The target is Kelch domain-containing protein 4, from Bilateria; the stretch used here may be one domain of it.

Target sequence: MGKKDKKKGAGAAKTAAKTEKKGNLKLKKELVAKGEEDFDSLLAKFAAEDAALNVVKEEVVSPPSRRSCFTLIPHPTQDQLILFGGEYFNGSKTFMYNDLFFYHIKHDRWIQVLTPNSPPPRSGHQAVALGRGGGQLWVFGGEFSSVNQSHFYHFKDLWVFHLSENKWEKVT

The binder is a 75-residue minibinder, and the working design at the outset is this one.

Starting binder sequence: GKSPEEIAFEKMQKGLMYGERHYQRTGDPEQAIRFNQLILEEIENKLDLDDPDVKELTRQTKIALAIAEDDLANQ

In silico complex, binder last:
């Protein structure tokens, strides 16, 4: 009745690694034959592009487009409101947002913050702001609905936006 | 050191992360669809599909794929 031996022998691990290598070569040959890039090449390309990524952009913008199920949270230290995400159904199509806006209350001015590595578009998520660490906006969960609302997906991820750095982090 | 399976899992996690960042930059849903399909194929080929962590990575990748497919349908 003890704990099952969860470790298979070294032979099983070696066999699994050999099978993986063979499968990779077959997939690569098929993609090259079709004139397509394989997973490894695209991953390296995207990683290199990400390393050259420009920093956050802040833009004065018109008010956010009509939407619902976004979050609108007081900034923990500034006279501002923080708007994230939401959805809009125009009668036939669903639009899902991951926009991040700051409303400067005294100036009646909207600022959009464009960041790399934003959470995927979502609505119905929860959000709270904390004053720690230079200010944080925490975002949990929510959902994504397809364009015709035939499918939906529930998120269970946790994200923090670091207000002083204008940077998203997925909490693992 | 890490096992070959752990290395592959971390590679697929990075794939999803960099793929989502790339899509946010380019707005190219066809490329996003293709890349997320490649991630799913790599998961199936290299990882234990009964592992709960692998199931969650698969679910997250399918969401990214669905978002890109939805964006393409909206063009």
């Amino acid at each position: 009745m003890g704990k099952k031996d969860k470790k298979k022998g070294a032979g099983a691990a070696k066999t699994a690694a050999k099978t993986e290598k063979k499968g990779n070569l077959k997939l690569k040959k098929e993609l090259v034959a079709k004139g397509e890039e394989d997973f490894d090449s695209l991953l390296a390309k995207f990683a290199a592009e990400d390393a050259a990524l420009n920093v956050v952009k802040e833009e004065v913008v018109s008010p956010p487009s009509r939407r619902s199920c976004f979050t609108l949270i007081p900034h923990p230290t500034q006279d501002q409101l923080i708007l994230f995400g939401g959805e809009y159904f125009n009668g036939s199509k669903t639009f899902m947002y991951n926009d991040l806006f700051f409303y400067h209350i005294k100036h009646d001015r909207w600022i959009q913050v464009l960041t790399p590595n934003s959470p995927p578009p979502r609505s119905g998520h929860q959000a709270v702001a904390l004053g720690r660490g230079g200010g944080q906006l925490w975002v949990f969960g929510g959902e994504f609905s397809s364009v015709n609302q035939s499918h939906f997906y529930h998120f269970k991820d946790l994200w923090v936006f670091h207000l002083s750095e204008n940077k998203w982090e997925k909490v693992t | 050191g890490k096992s070959p399976e752990e290395i592959a899992f971390e590679k697929m996690q990075k794939g999803l992360m960099y793929g989502e960042r790339h899509y946010q930059r380019t707005g190219d849903p066809e490329q996003a669809i293709r890349f997320n399909q490649l991630i799913l194929e790599e998961i199936e080929n290299k990882l234990d599909l009964d592992d709960p962590d692998v199931k969650e990575l698969t679910r997250q990748t399918k969401i990214a794929l669905a978002i890109a497919e939805d964006d393409l349908a909206n063009q």

Everything below about structure and binding is the output of a structure prediction model; none of it is measured.

The E20I+F35W variant is built from the working design, with one mutation in helix 1 and one in helix 2. Toward the target, it is predicted to be by far the weaker binder, so neither mutation is kept. Binder F35 packs against target F39, L42, L43 and F46, a greasy helical surface, while binder E20 only grazes target P120. With both changed, the model no longer settles on a binding pose, so there are no new contacts to read. Tryptophan is aromatic like phenylalanine but bulkier, and may be too large here; the pair doesn't show which mutation does the damage.

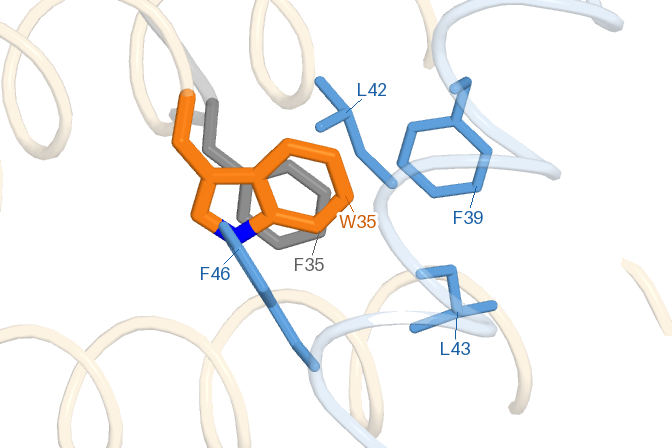
Close-up of F35W, with the old side chain in gray, the new one in orange and target residues F39, L42, L43 and F46 in blue. In every panel, a dashed line is a polar contact in that particular model; some don't hold up in repeat predictions, and the text doesn't count them.

K14I swaps a charged helix 1 side chain for a greasy one. Bound to the target, this variant is expected to associate far less readily than the working design, which stays unchanged. Binder K14 makes only slight contact with target L43, and isoleucine might seem a better neighbor for a leucine. Instead the predicted pose is lost. The contacts don't explain so large a drop, though target D40, E49 and D50 all lie along the surface facing helix 1, and losing a positive charge there may matter.

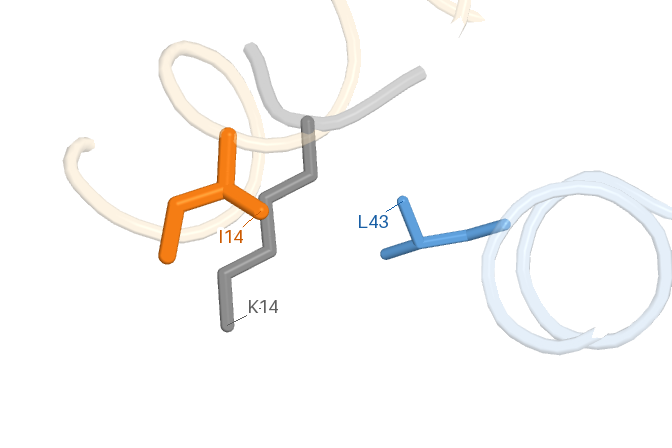
Close-up of K14I, with target residue L43 drawn.

Next is Q24T+D70E, which touches helix 1 and helix 3 at once. Predicted binding to the target is what is examined, and the result is a large loss relative to the working design; both mutations are dropped. Binder Q24 packs on target S118 and its side chain hydrogen-bonds to the backbone of N117 and S118. Binder D70 packs on target F144, S146 and V147 and hydrogen-bonds to the backbone of V147. The variant has no dependable pose. Threonine is shorter than glutamine, and glutamate longer than aspartate, so either bond could suffer, but the two effects can't be separated.

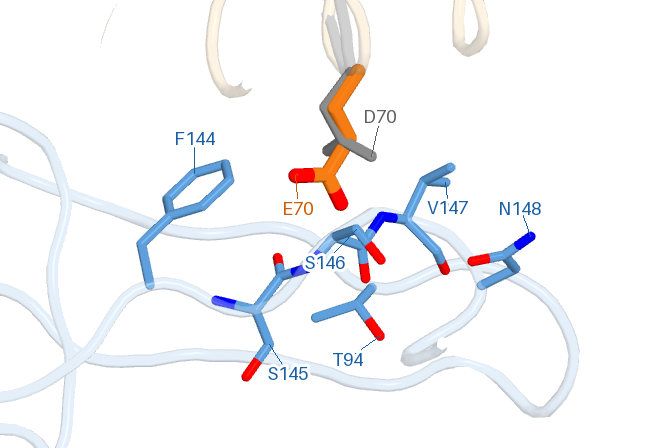
Close-up of D70E, the variant laid onto the earlier design's pose, with target residues including F144, S146 and V147 drawn.

The binder is now altered by F35I alone, in helix 2. Its predicted grip on the target is loosened, plainly though not drastically, and F35 stays. The new isoleucine still packs on target F39, L42 and F46 but no longer on L43. The pose shifts too: binder R34 picks up packing on target L42, while D70 at the far end loses F144. Isoleucine is greasy but smaller than phenylalanine and has no ring, which probably leaves this hydrophobic patch less well covered.

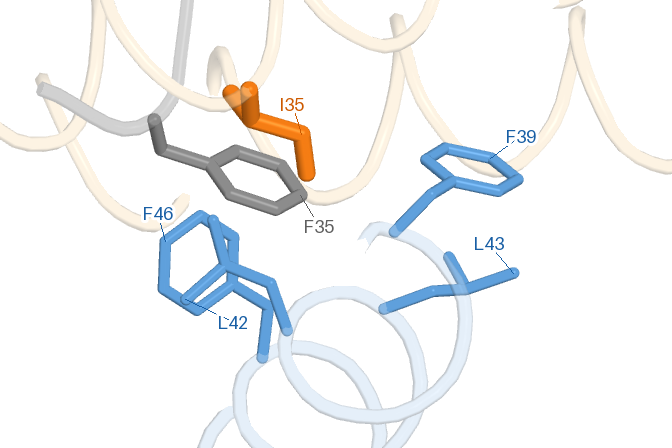
Close-up of F35I, with target residues F39, L42, L43 and F46 drawn.

The I67Y variant is built from the same working design and changes helix 3. Toward the target, it is predicted to be the weaker binder, so I67 remains. Binder I67 packs on target P121 and F144; the tyrosine gives up both and merely brushes T94 and F95. As the pose shifts, binder I63 gains packing on target F144 and R21 trades its hydrogen bond to N117 for one to the backbone of T115, while Q24 loses its contacts with S118. The larger, more polar side chain probably doesn't fit where the compact isoleucine did.

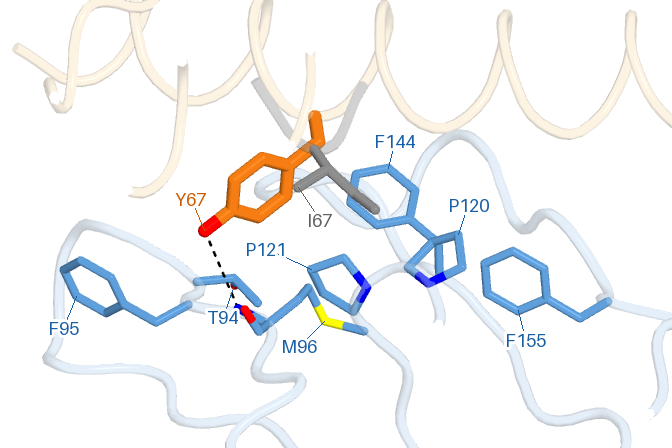
Close-up of I67Y, with target residues including T94, F95, P121 and F144 drawn.

With A8V, near the start of helix 1, the variant is predicted to associate with the target about as readily as the working design. It isn't carried forward. Neither alanine nor valine has a steady contact with the target, and although the pose moves somewhat, no interface contact is gained or lost with it. A small greasy side chain growing slightly larger away from the interface would be expected to matter little.

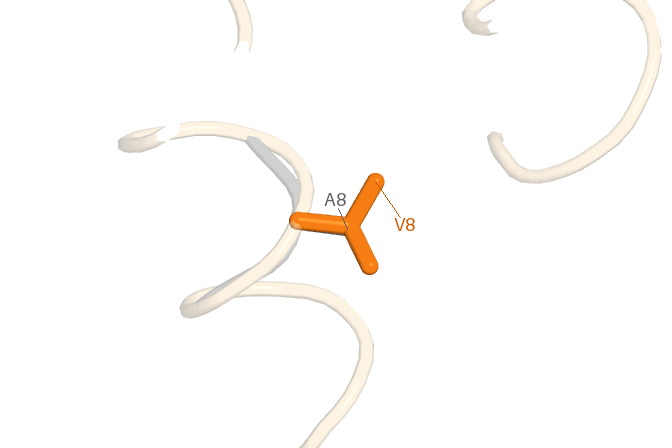
Close-up of A8V, the old binder laid onto the new pose, with no target residue near enough to be drawn.

L38M is a change in helix 2. Predicted binding to the target is examined again, and the result is rough parity with the working design, which keeps its leucine. Binder L38 packs on target L31 and F39; the methionine holds F39 and exchanges L31 for L42, in a slightly shifted pose. Both side chains are hydrophobic and of similar size, which probably explains why one stands in for the other.

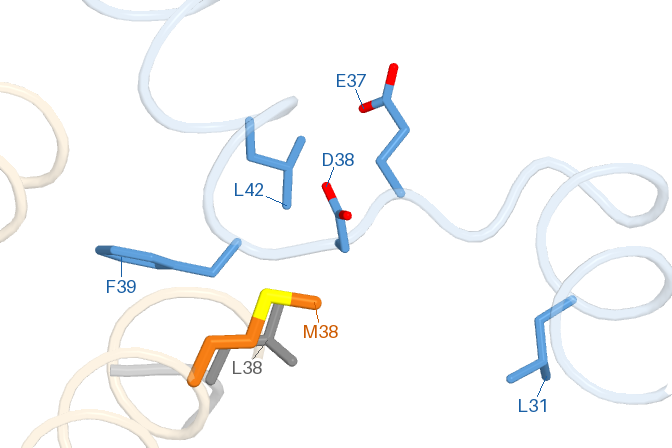
Close-up of L38M, with target residues including L31, F39 and L42 drawn.

The binder is altered by Q60E, in helix 3. Its grip on the target is thereby tightened, according to the model, and E60 joins the working design. Binder Q60 hydrogen-bonds to target K170; the glutamate forms a salt bridge with the same lysine. The two side chains are nearly the same size, so the likely benefit is the negative charge set against a positive one.

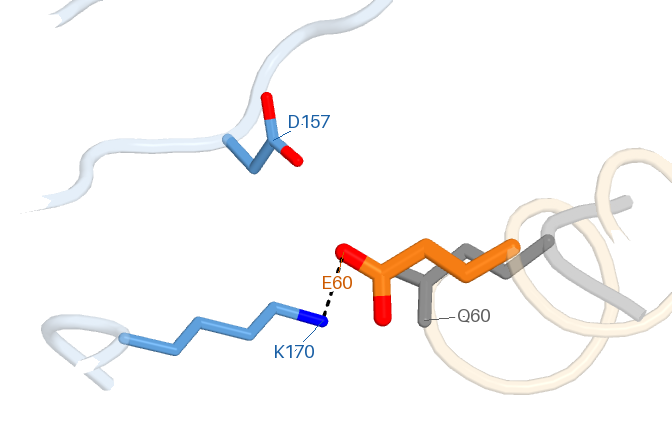
Close-up of Q60E, with target residues D157 and K170 drawn.

The Q13M+K14E variant is built from the design carrying E60, and both mutations are in helix 1. Toward the target, it is predicted to be much the weaker binder, and neither is adopted. Binder Q13 has no steady contact with the target, and K14 has only its slight touch on L43. Again no trustworthy pose emerges. As with K14I, a positive charge disappears near an acidic stretch of the target, and here a negative one replaces it; that may be the cause, but Q13M changes at the same time and can't be ruled out.

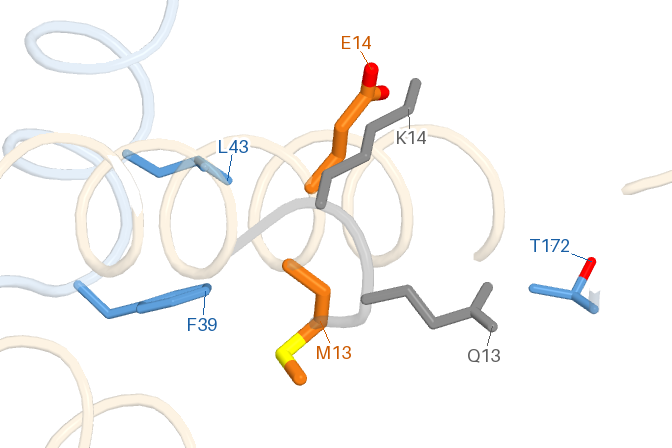
Close-up of Q13M+K14E, the variant laid onto the earlier design's pose, with target residues F39, L43 and T172 drawn.

Y18N+I67M pairs a helix 1 mutation with one in helix 3. This variant is expected to associate less readily with the target than the working design, so Y18 and I67 both stay. Binder Y18 packs on target L43, F46, A47 and D50; the asparagine keeps only F46 and D50. Binder I67 packs on F144 in the current design, and the methionine reaches both P121 and F144. Contacts thin out at position 18 and not at 67, which points toward Y18N, though the pair alone can't prove it.

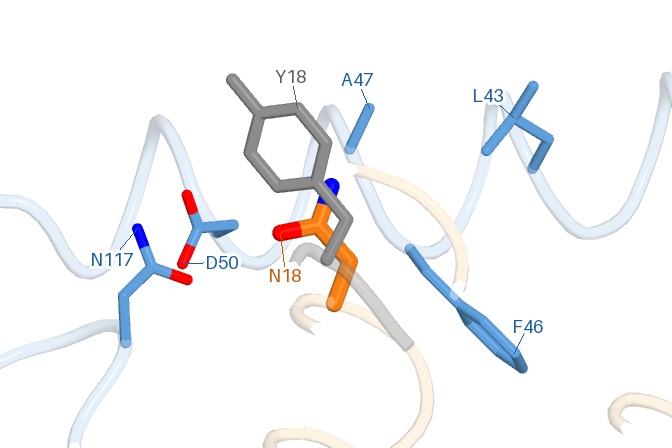
Close-up of Y18N in the paired variant, with target residues including L43, F46, A47 and D50 drawn.

Y18N is then made by itself. Predicted binding to the target again shows a loss relative to the working design, and the tyrosine is retained. This time the asparagine keeps F46 and A47 and loses L43 and D50. The mutation is therefore enough to weaken predicted binding without any help from position 67. Asparagine is small and polar, and probably can't replace the broad aromatic contact of tyrosine on this mostly greasy patch.

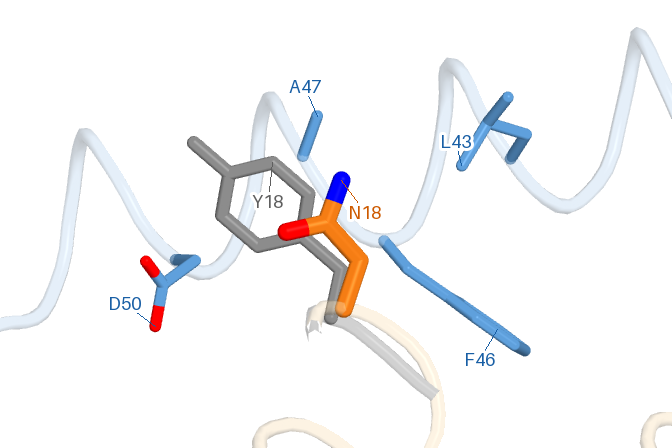
Close-up of Y18N, with target residues L43, F46, A47 and D50 drawn.

The binder is altered by Q31I+E60Q, in helices 2 and 3. Its predicted grip on the target is loosened, and the working design keeps Q31 and E60. Position 31 packs on target F46 with either side chain. At position 60, the salt bridge to target K170 disappears and the restored glutamine barely reaches the lysine. Losing that charge pairing is the likelier reason, in keeping with the earlier Q60E result, but Q31I isn't tested alone.

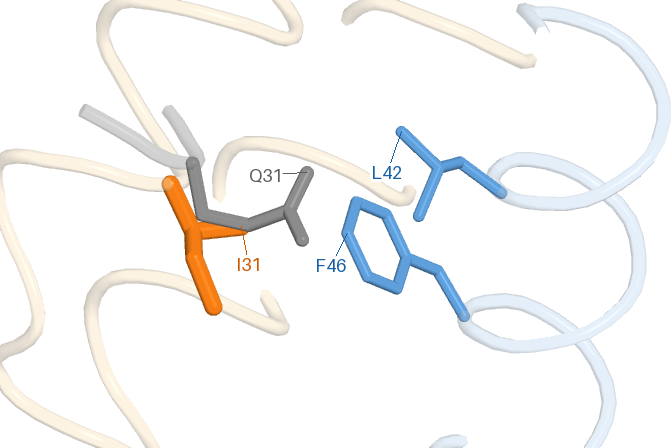
Close-up of Q31I, with target residues L42 and F46 drawn.

The D70S variant is built from the working design and shortens a charged side chain in helix 3. Toward the target, it is predicted to be the stronger binder, and S70 is carried forward. Binder D70 packs on target S146 and V147 and hydrogen-bonds to the backbone of V147. The serine keeps that bond and packs on F144 instead. Elsewhere binder R25, Q31 and F35 each lose a contact, so the gain isn't a matter of more contacts overall. Aspartate has no positive partner on the target here, and shedding an unpaired charge may be what helps.

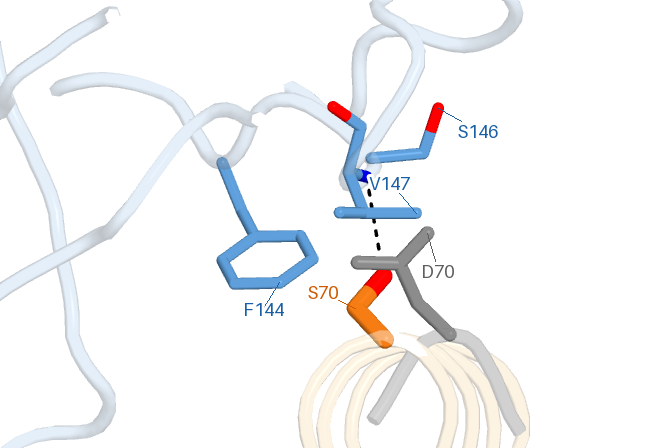
Close-up of D70S, with target residues F144, S146 and V147 drawn.

G15A+Y23H makes two changes in helix 1. The variant is expected to associate with the target more readily than the working design, and A15 and H23 both enter it. Binder G15 only grazes target F39 and L43, whereas the alanine packs on both. Position 23 has no steady target contact before or after. Binder Q31 and F35 regain F46 and L43, and R34 forms a salt bridge with target D38, while Y18 loses F46 and Q24 loses its bond to the N117 backbone. The added methyl group at position 15 is a plausible source of the gain, but the two mutations aren't separated.

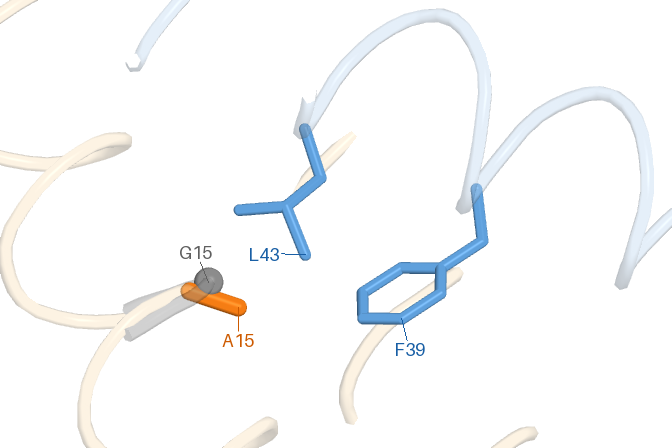
Close-up of G15A, with target residues F39 and L43 drawn.

S70D puts the aspartate back into this newer design. Predicted binding to the target is examined, and the result is a loss relative to the working design, so S70 stays. The aspartate keeps packing on target F144 and the hydrogen bond to the V147 backbone, and even adds S146. Nearby, however, binder N74 loses its hydrogen bond to the backbone of T94 and its packing on F95. The return of an unpaired negative charge again fits the outcome.

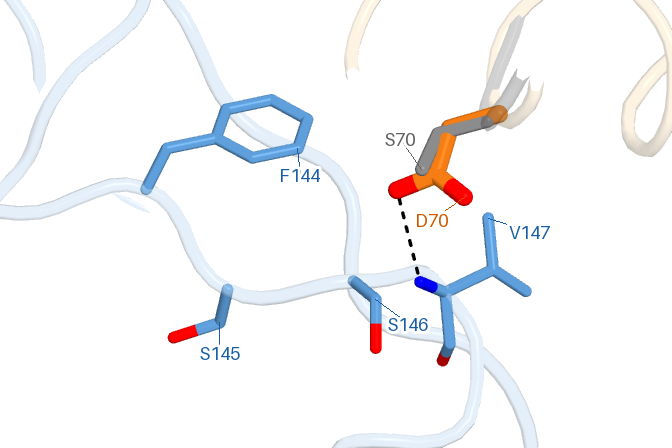
Close-up of S70D, with target residues including F144, S146 and V147 drawn.

The binder is altered by E20L, in helix 1. Its predicted grip on the target is kept about as it was, and E20 is left in place. Both side chains only skim target P120. Binder Q24 gains a hydrogen bond to target N98 but loses the one to the S118 backbone, K11 no longer packs on F39, and R34 loses its salt bridge with D38. A position with so little contact probably has little to offer either way.

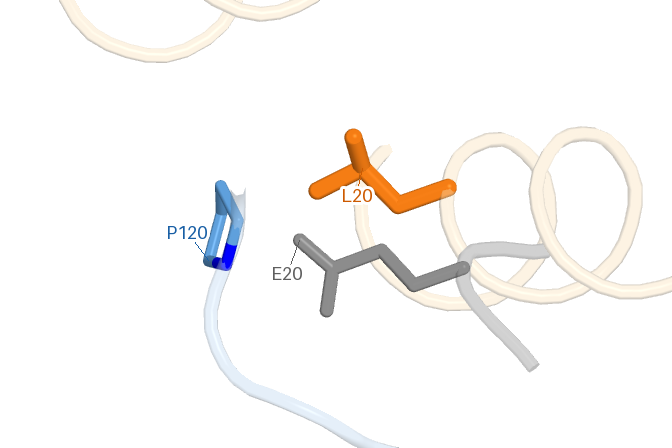
Close-up of E20L, with target residue P120 drawn.

That is the last trial. The best design is the starting binder with G15A, Y23H, Q60E and D70S, and it is predicted to bind far better than the start.

Best binder sequence: GKSPEEIAFEKMQKALMYGERHHQRTGDPEQAIRFNQLILEEIENKLDLDDPDVKELTRETKIALAIAESDLANQ

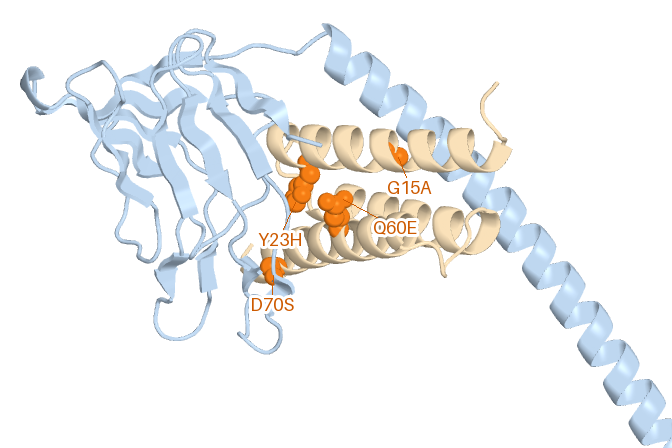
The whole final complex, with the target in pale blue, the binder in pale orange and the side chains that differ from the start as orange spheres.

The predictions favor a binder that covers the target's greasy helical patch, F39, L42, L43 and F46, with well-sized hydrophobic side chains. Position 35 wants phenylalanine: isoleucine is predicted to be weaker, and tryptophan fails in a pair. Position 18 wants tyrosine rather than asparagine. Position 38 accepts leucine or methionine, and alanine at 15 looks favorable, though it arrives together with Y23H.

Around that patch the target is acidic. Binder K11, R21, R25, R34 and K46 pair with target D40, D50, E49, D38 and E36, so positive side chains suit these places, although none of the five is tested by mutation. K14 is best left alone, since both variants that remove its charge lose the pose, one of them alongside Q13M.

On helix 3, position 60 wants a negative charge facing target K170. Position 67 wants a compact hydrophobic side chain against P121 and F144; tyrosine is predicted to be worse, and methionine is unresolved. Position 70 favors small, uncharged serine, which still bonds to the V147 backbone; aspartate is predicted to be weaker in both comparisons. Q24 contacts the loop around S118, but its only mutation comes paired with D70E, so its importance remains open. Positions 8 and 20 have little influence in the changes tried alone. What to avoid is an undersized or polar replacement on the greasy patch, a bulky one at 67, and a negative charge with no positive partner.